Target, protein IpgF from Enterobacteriaceae: MSRFVFILLCFIPHLGRADCWDKAGERYNIPSSLLKAIAEKESGFNKSAVNVNNNGSKDYGIMQINDFHSKRLREMGYSEEMLISHPCLSVHYAAKLLNEFMMMYGRGWEAVGAYNAGTSPKKKKERLKYAEDIYRRYLRIAAESKQNNRRI

Starting design, a 94-residue minibinder: LEINNLQGNNVTILDLLYDKLEDLLFKLEVFQDFLKDWIKQYNSGKTSKERKKKLKRLIPEMIEMIKETKKEIIQTIIDIIEQIEKDKKEKGEN

The binder meets the site mainly through its first helix. At one end, binder D19, E22, D23 and E29 pair with the basic target residues R27, K96 and K23. Further along, binder F26, K27, V30, F31, D33 and F34 lie against a surface formed by target M76, G77, Y78, M82, S85, H86, L89 and H92. Binder L1, I3 and L6 make additional contacts off to the side. All structures and outcomes described here are model predictions, and none has been measured. Mutations always refer to the binder, and each variant is built on and compared with the best design so far.

Predicted binding after N9→Q is essentially unchanged. Neither amide, in the binder's second strand, makes steady contact with the target. The pose shifts, bringing binder F31 onto target M82 and loosening contacts of binder L1, I3 and L6. The starting design is retained.

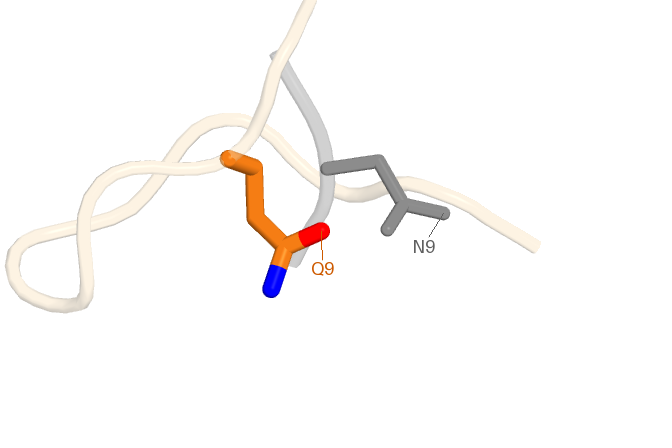
N9→Q, with the old binder laid onto the new pose and no target residue near enough to draw; close-ups show old side chains in gray, new ones in orange and target residues in blue. Here and below, any dashes link polar atoms that lie close in one sampled model; the text counts only contacts that most of the models share.

The computed verdict on M62→F with I74→M is that binding worsens. In the binder's second helix, M62 only grazes target M82, whereas F62 packs against it; position 74 stays clear of the target. Binder R51 gains a salt bridge to target E81, but binder D33 loses its hydrogen bond to target H86. The mutations cannot be judged separately here, and neither is kept.

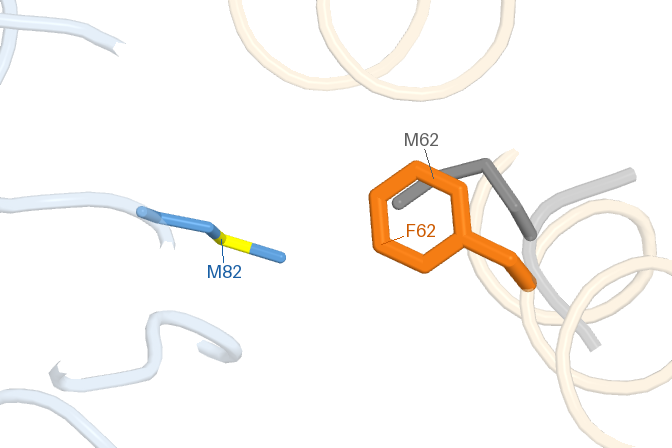
M62→F beside target M82.

If the binder undergoes I3→Q, the complex is predicted to form about as readily. I3, in the first strand, packs against target M102 and R107 and makes a backbone hydrogen bond to R107. Q3 holds no steady contact, and the pose shifts. Since this costs nothing evident, the strand is probably not an important anchor. The mutation is not adopted.

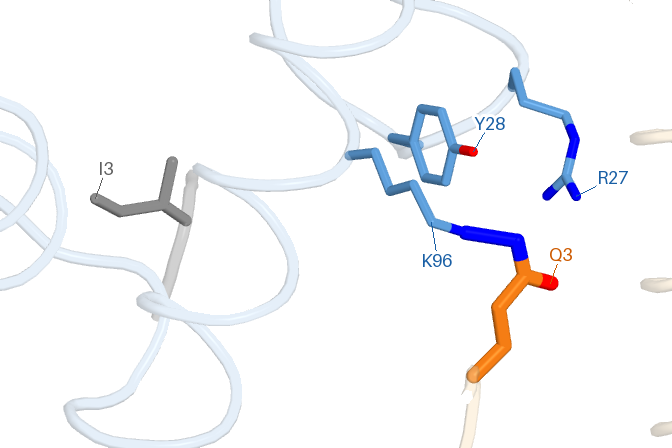
I3→Q, with the old binder laid onto the new pose, and target R27, Y28 and K96.

A variant with E2→V and I74→V is expected to come out level with the best design so far. Binder E2 just brushes target P31, and neither valine has a steady partner. The pose moves again and contacts of binder L1 and I3 fall away, which also suggests that they are dispensable. The starting design stays.

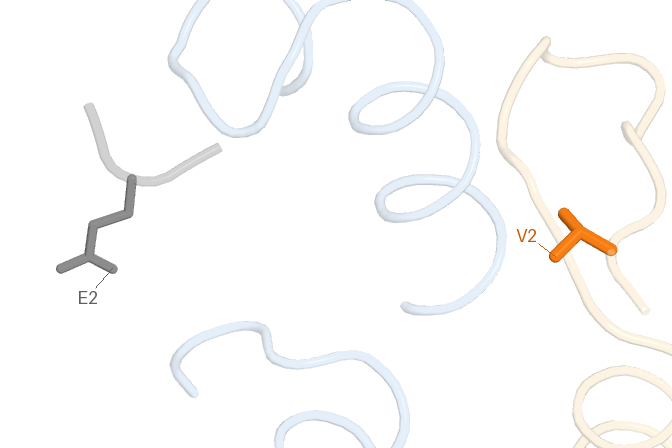
E2→V, with the old binder laid onto the new pose and no target residue near enough to draw.

Modelled binding after I73→N with I77→E remains about the same. Both isoleucines belong to the binder's second helix and lack steady target contacts. N73 gains none, while E77 rests against target I7, in a hydrophobic stretch near the N terminus that offers no obvious partner for a carboxylate. The pair is not carried forward.

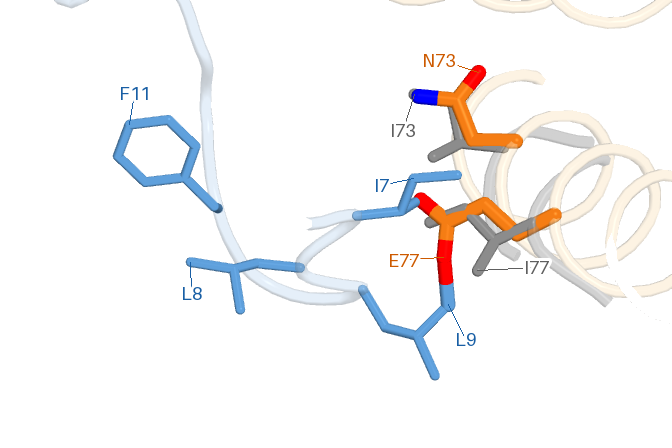
I77→E and I73→N, with target I7, L8, L9 and F11.

For E22→M with F31→Y, both in the first helix, the computed verdict is improved binding. M22 gives up the glutamate's salt bridge to target R27 but still packs against that arginine. F31 lies on target G77 and Y78, whereas Y31 hydrogen-bonds to the G77 backbone and packs on M82. Methionine plausibly suits the aliphatic part of the arginine, and tyrosine adds a polar anchor while keeping the ring, although either could account for the gain. This variant becomes the best design so far.

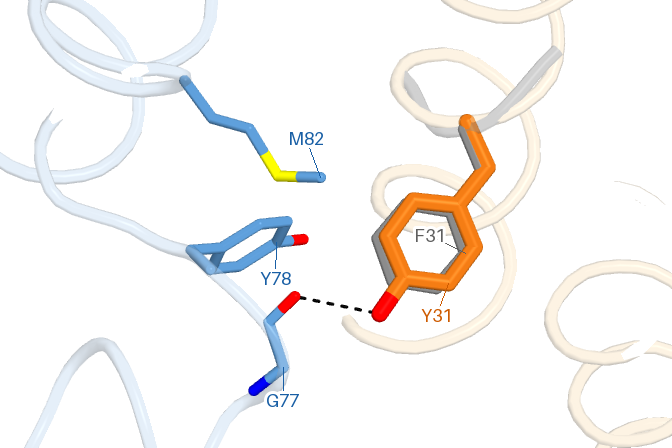
F31→Y with target G77, Y78 and M82.

With F26→L and V30→M, the complex is predicted to form far less readily. Binder F26 packs against target L89 and H92, and V30, a helical turn away, against Y78 and H86. The variant cannot be placed reliably on the target. A smaller side chain at 26 may leave a gap, a longer one at 30 may crowd its neighbours, or both. The pair is dropped.

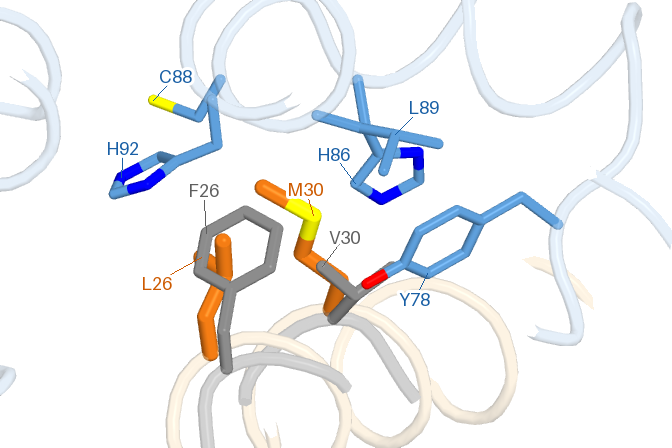
V30→M and F26→L, with target Y78, H86, C88, L89 and H92.

The combination of D23→S and D33→Y should fall far behind the best design so far in predicted binding. Binder D23 forms salt bridges with target R27 and K96, whereas S23 only hydrogen-bonds to R27. Y33 packs on target H86 without the aspartate's hydrogen bond, and the pose shifts. Weakened polar anchoring is a likely cause, though it cannot be assigned to one position. Both aspartates stay.

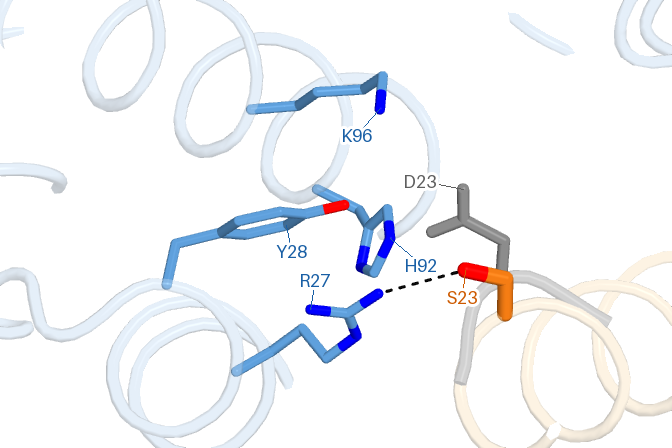
D23→S with target R27, Y28, H92 and K96.

Predicted binding after M62→F alone is reduced. As before, the ring packs against target M82, which the methionine only skims, and binder L1 also regains contact with target Y138. These added contacts do not explain the decline. The result does suggest that F62 contributed to the earlier setback alongside I74→M, and M62 is retained.

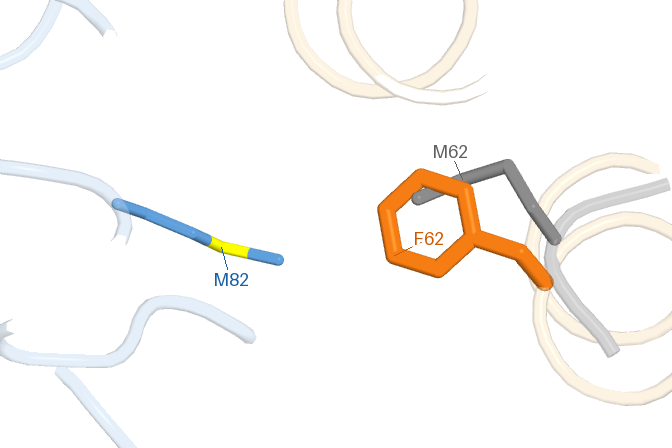
M62→F next to target M82.

The modelled verdict on F26→M with M65→A is much worse binding. M26 still reaches target H92 but loses L89, and A65, in the second helix, gives up a marginal contact with target G77. The salt bridge from binder E29 to target K23 also disappears, despite some new packing further along the first helix. A flexible methionine may be a poor substitute for the flat ring, but the effect of A65 is not separated. Neither is kept.

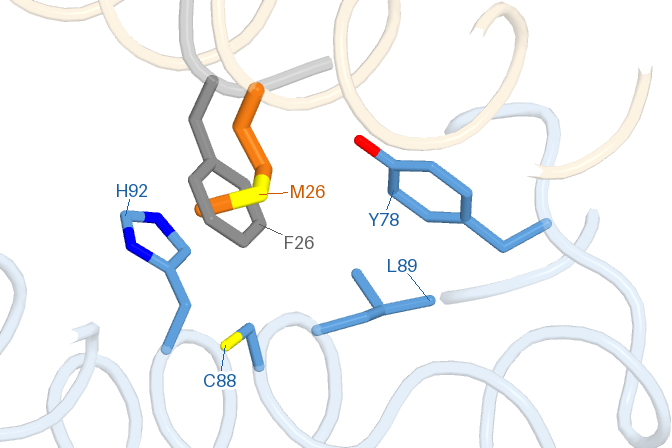
F26→M with target Y78, C88, L89 and H92.

If the binder undergoes Q7→L and F26→S, the complex is expected to form much less readily. Loop residue Q7 has only a glancing contact with target M103, while serine at 26 removes the ring that covers target L89 and H92. No dependable pose emerges. Position 26 is the likelier cause, given its central place, although this pair does not prove it. The variant is set aside.

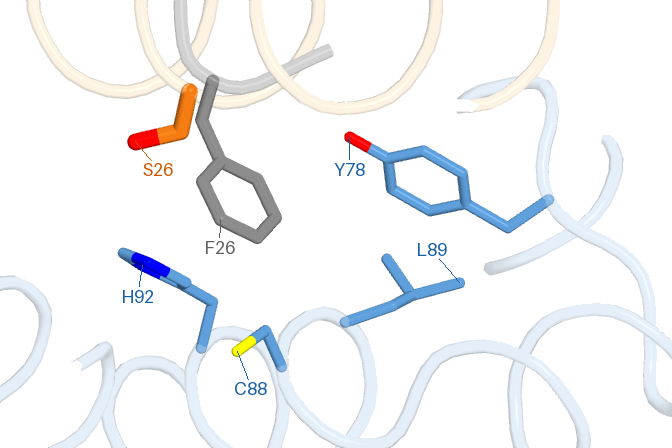
F26→S with target Y78, C88, L89 and H92.

D19→W is predicted to land far behind the best design so far. Binder D19 holds target R27 through a salt bridge and a backbone hydrogen bond. Tryptophan loses these and packs on target Y28 and M103 in a shifted pose. The new hydrophobic contact apparently cannot replace charge pairing at this end of the helix, so D19 stays.

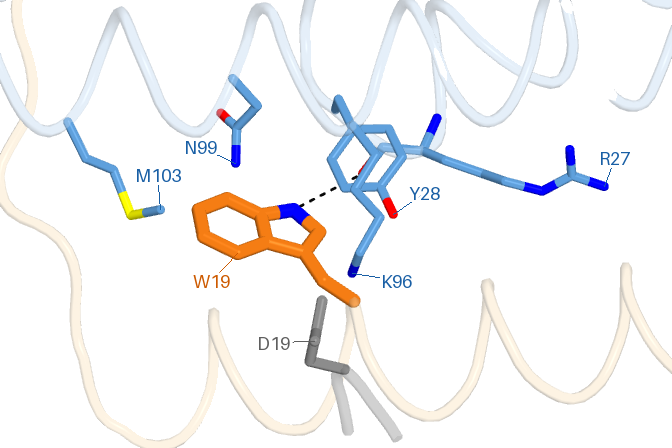
D19→W with target R27, Y28, K96, N99 and M103.

Computed binding after V30→E is sharply reduced. The valine sits against the rings of target Y78 and H86, and with glutamate there is no trustworthy pose. A longer, charged side chain would probably be partly buried there, at a high cost in lost hydration. V30 is retained.

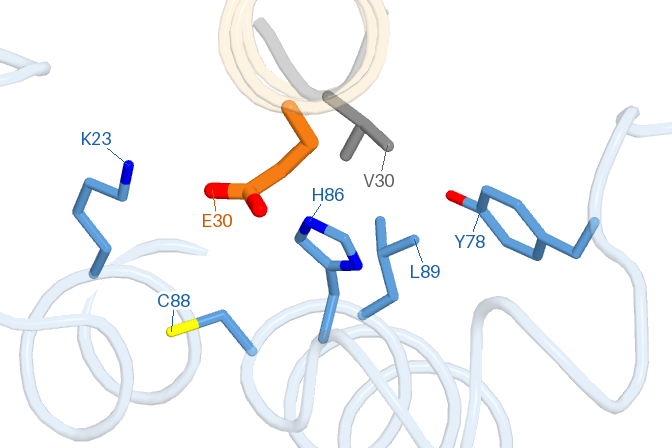
V30→E with target K23, Y78, H86, C88 and L89.

The predicted verdict on M22→D is far worse binding. Aspartate still packs against target R27, as methionine does, but forms no salt bridge despite its charge. The contacts alone do not account for so large a drop. Since both methionine and the original glutamate are accommodated, the shorter reach of aspartate or its lower helix propensity may be responsible. M22 stays.

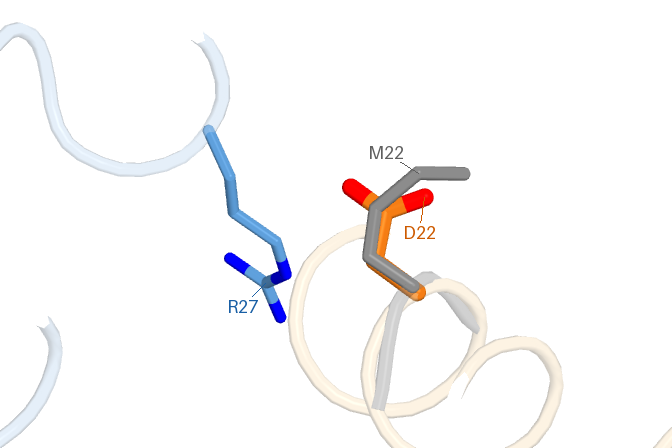
M22→D beside target R27.

With F26→Q, the complex is predicted to form far less readily. The variant has no reliable pose, and here the loss can be traced to position 26 alone. A polar amide presumably cannot cover target L89 and H92 as a broad, nonpolar ring does. This fits the outcomes of the paired variants carrying leucine, methionine or serine, and F26 is kept.

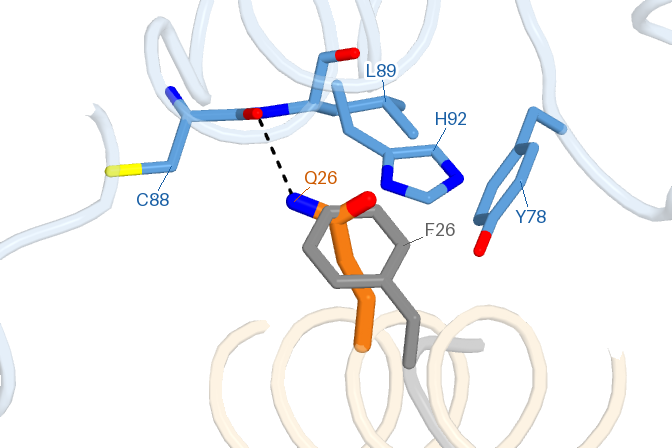
F26→Q with target Y78, C88, L89 and H92.

Y31→Q is expected to finish well behind the best design so far, by a large margin. The tyrosine hydrogen-bonds to the backbone of target G77 and packs against M82, while the glutamine variant finds no convincing placement. Glutamine can also donate a hydrogen bond, and the original phenylalanine supports a pose without one, so the aromatic ring appears to be the main requirement. Y31 remains.

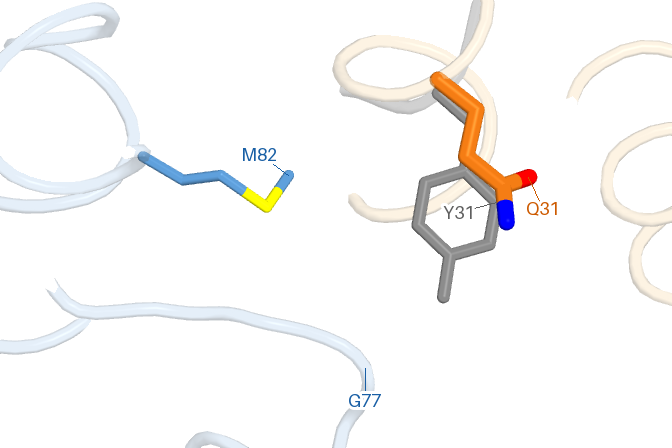
Y31→Q with target G77 and M82.

Predicted binding after F34→L is improved. In the best design so far, F34 packs on target M82 and H86; leucine keeps these contacts and also reaches S85. Binder D33 now packs against H86 as well, and R51 and K54 in the second helix form salt bridges with target E81. The smaller side chain may let both helices settle more closely. The R51 bridge also appears in poorer variants, so it is unlikely to explain the gain by itself. This mutation is kept.

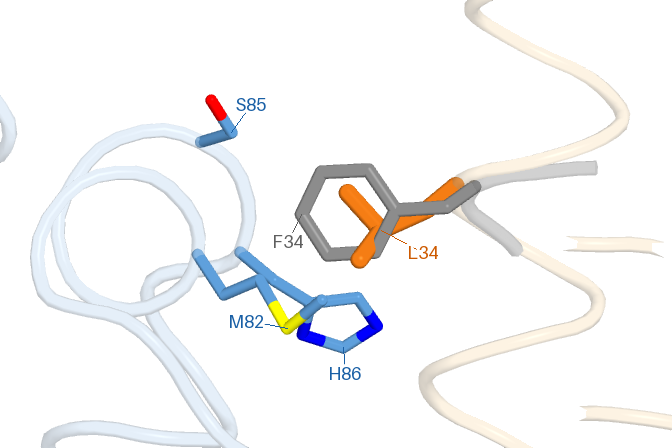
F34→L with target M82, S85 and H86.

The best design overall carries E22→M, F31→Y and F34→L. It is predicted to bind far better than the starting design, and its interface is modelled with confidence.

Final design: LEINNLQGNNVTILDLLYDKLMDLLFKLEVYQDLLKDWIKQYNSGKTSKERKKKLKRLIPEMIEMIKETKKEIIQTIIDIIEQIEKDKKEKGEN

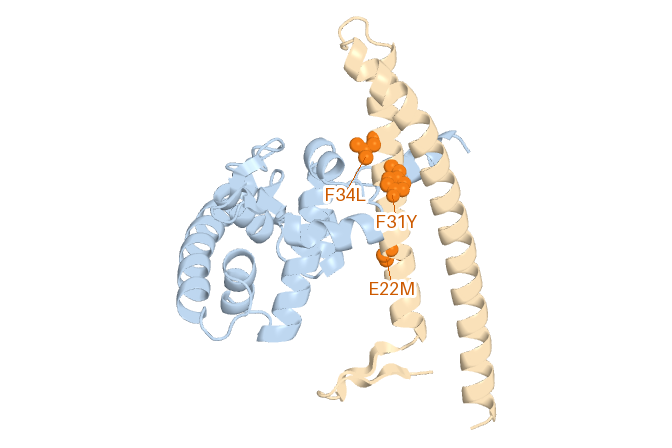
The whole final complex, with the target in pale blue, the binder in pale orange and side chains that differ from the start as orange spheres.

For this target, the predictions favor a single helical face with a nonpolar centre and polar anchors around it. The centre calls for phenylalanine at binder position 26 against target L89 and H92, and a compact hydrophobe such as V30 against Y78 and H86. Position 31 needs an aromatic ring, with tyrosine also able to reach the G77 backbone, and leucine is preferred to phenylalanine at 34.

Around this core, the favored design presents D19 and D23 to the basic patch of target R27 and K96, with the long side chain of M22 lying along R27. Binder D33 hydrogen-bonds to target H86. Binder E29 pairs with target K23, K27 meets the M76 backbone, and R51 and K54 pair with E81, though these positions are not varied.

The predictions disfavor replacing the ring at 26 or 31, putting glutamate at 30 or aspartate at 22, trading D19 for a bulky aromatic, removing D23 and D33 together, and enlarging M62 to phenylalanine. Mutations tried in the N-terminal strands make little predicted difference, and an added contact is not in itself a sign of a better design.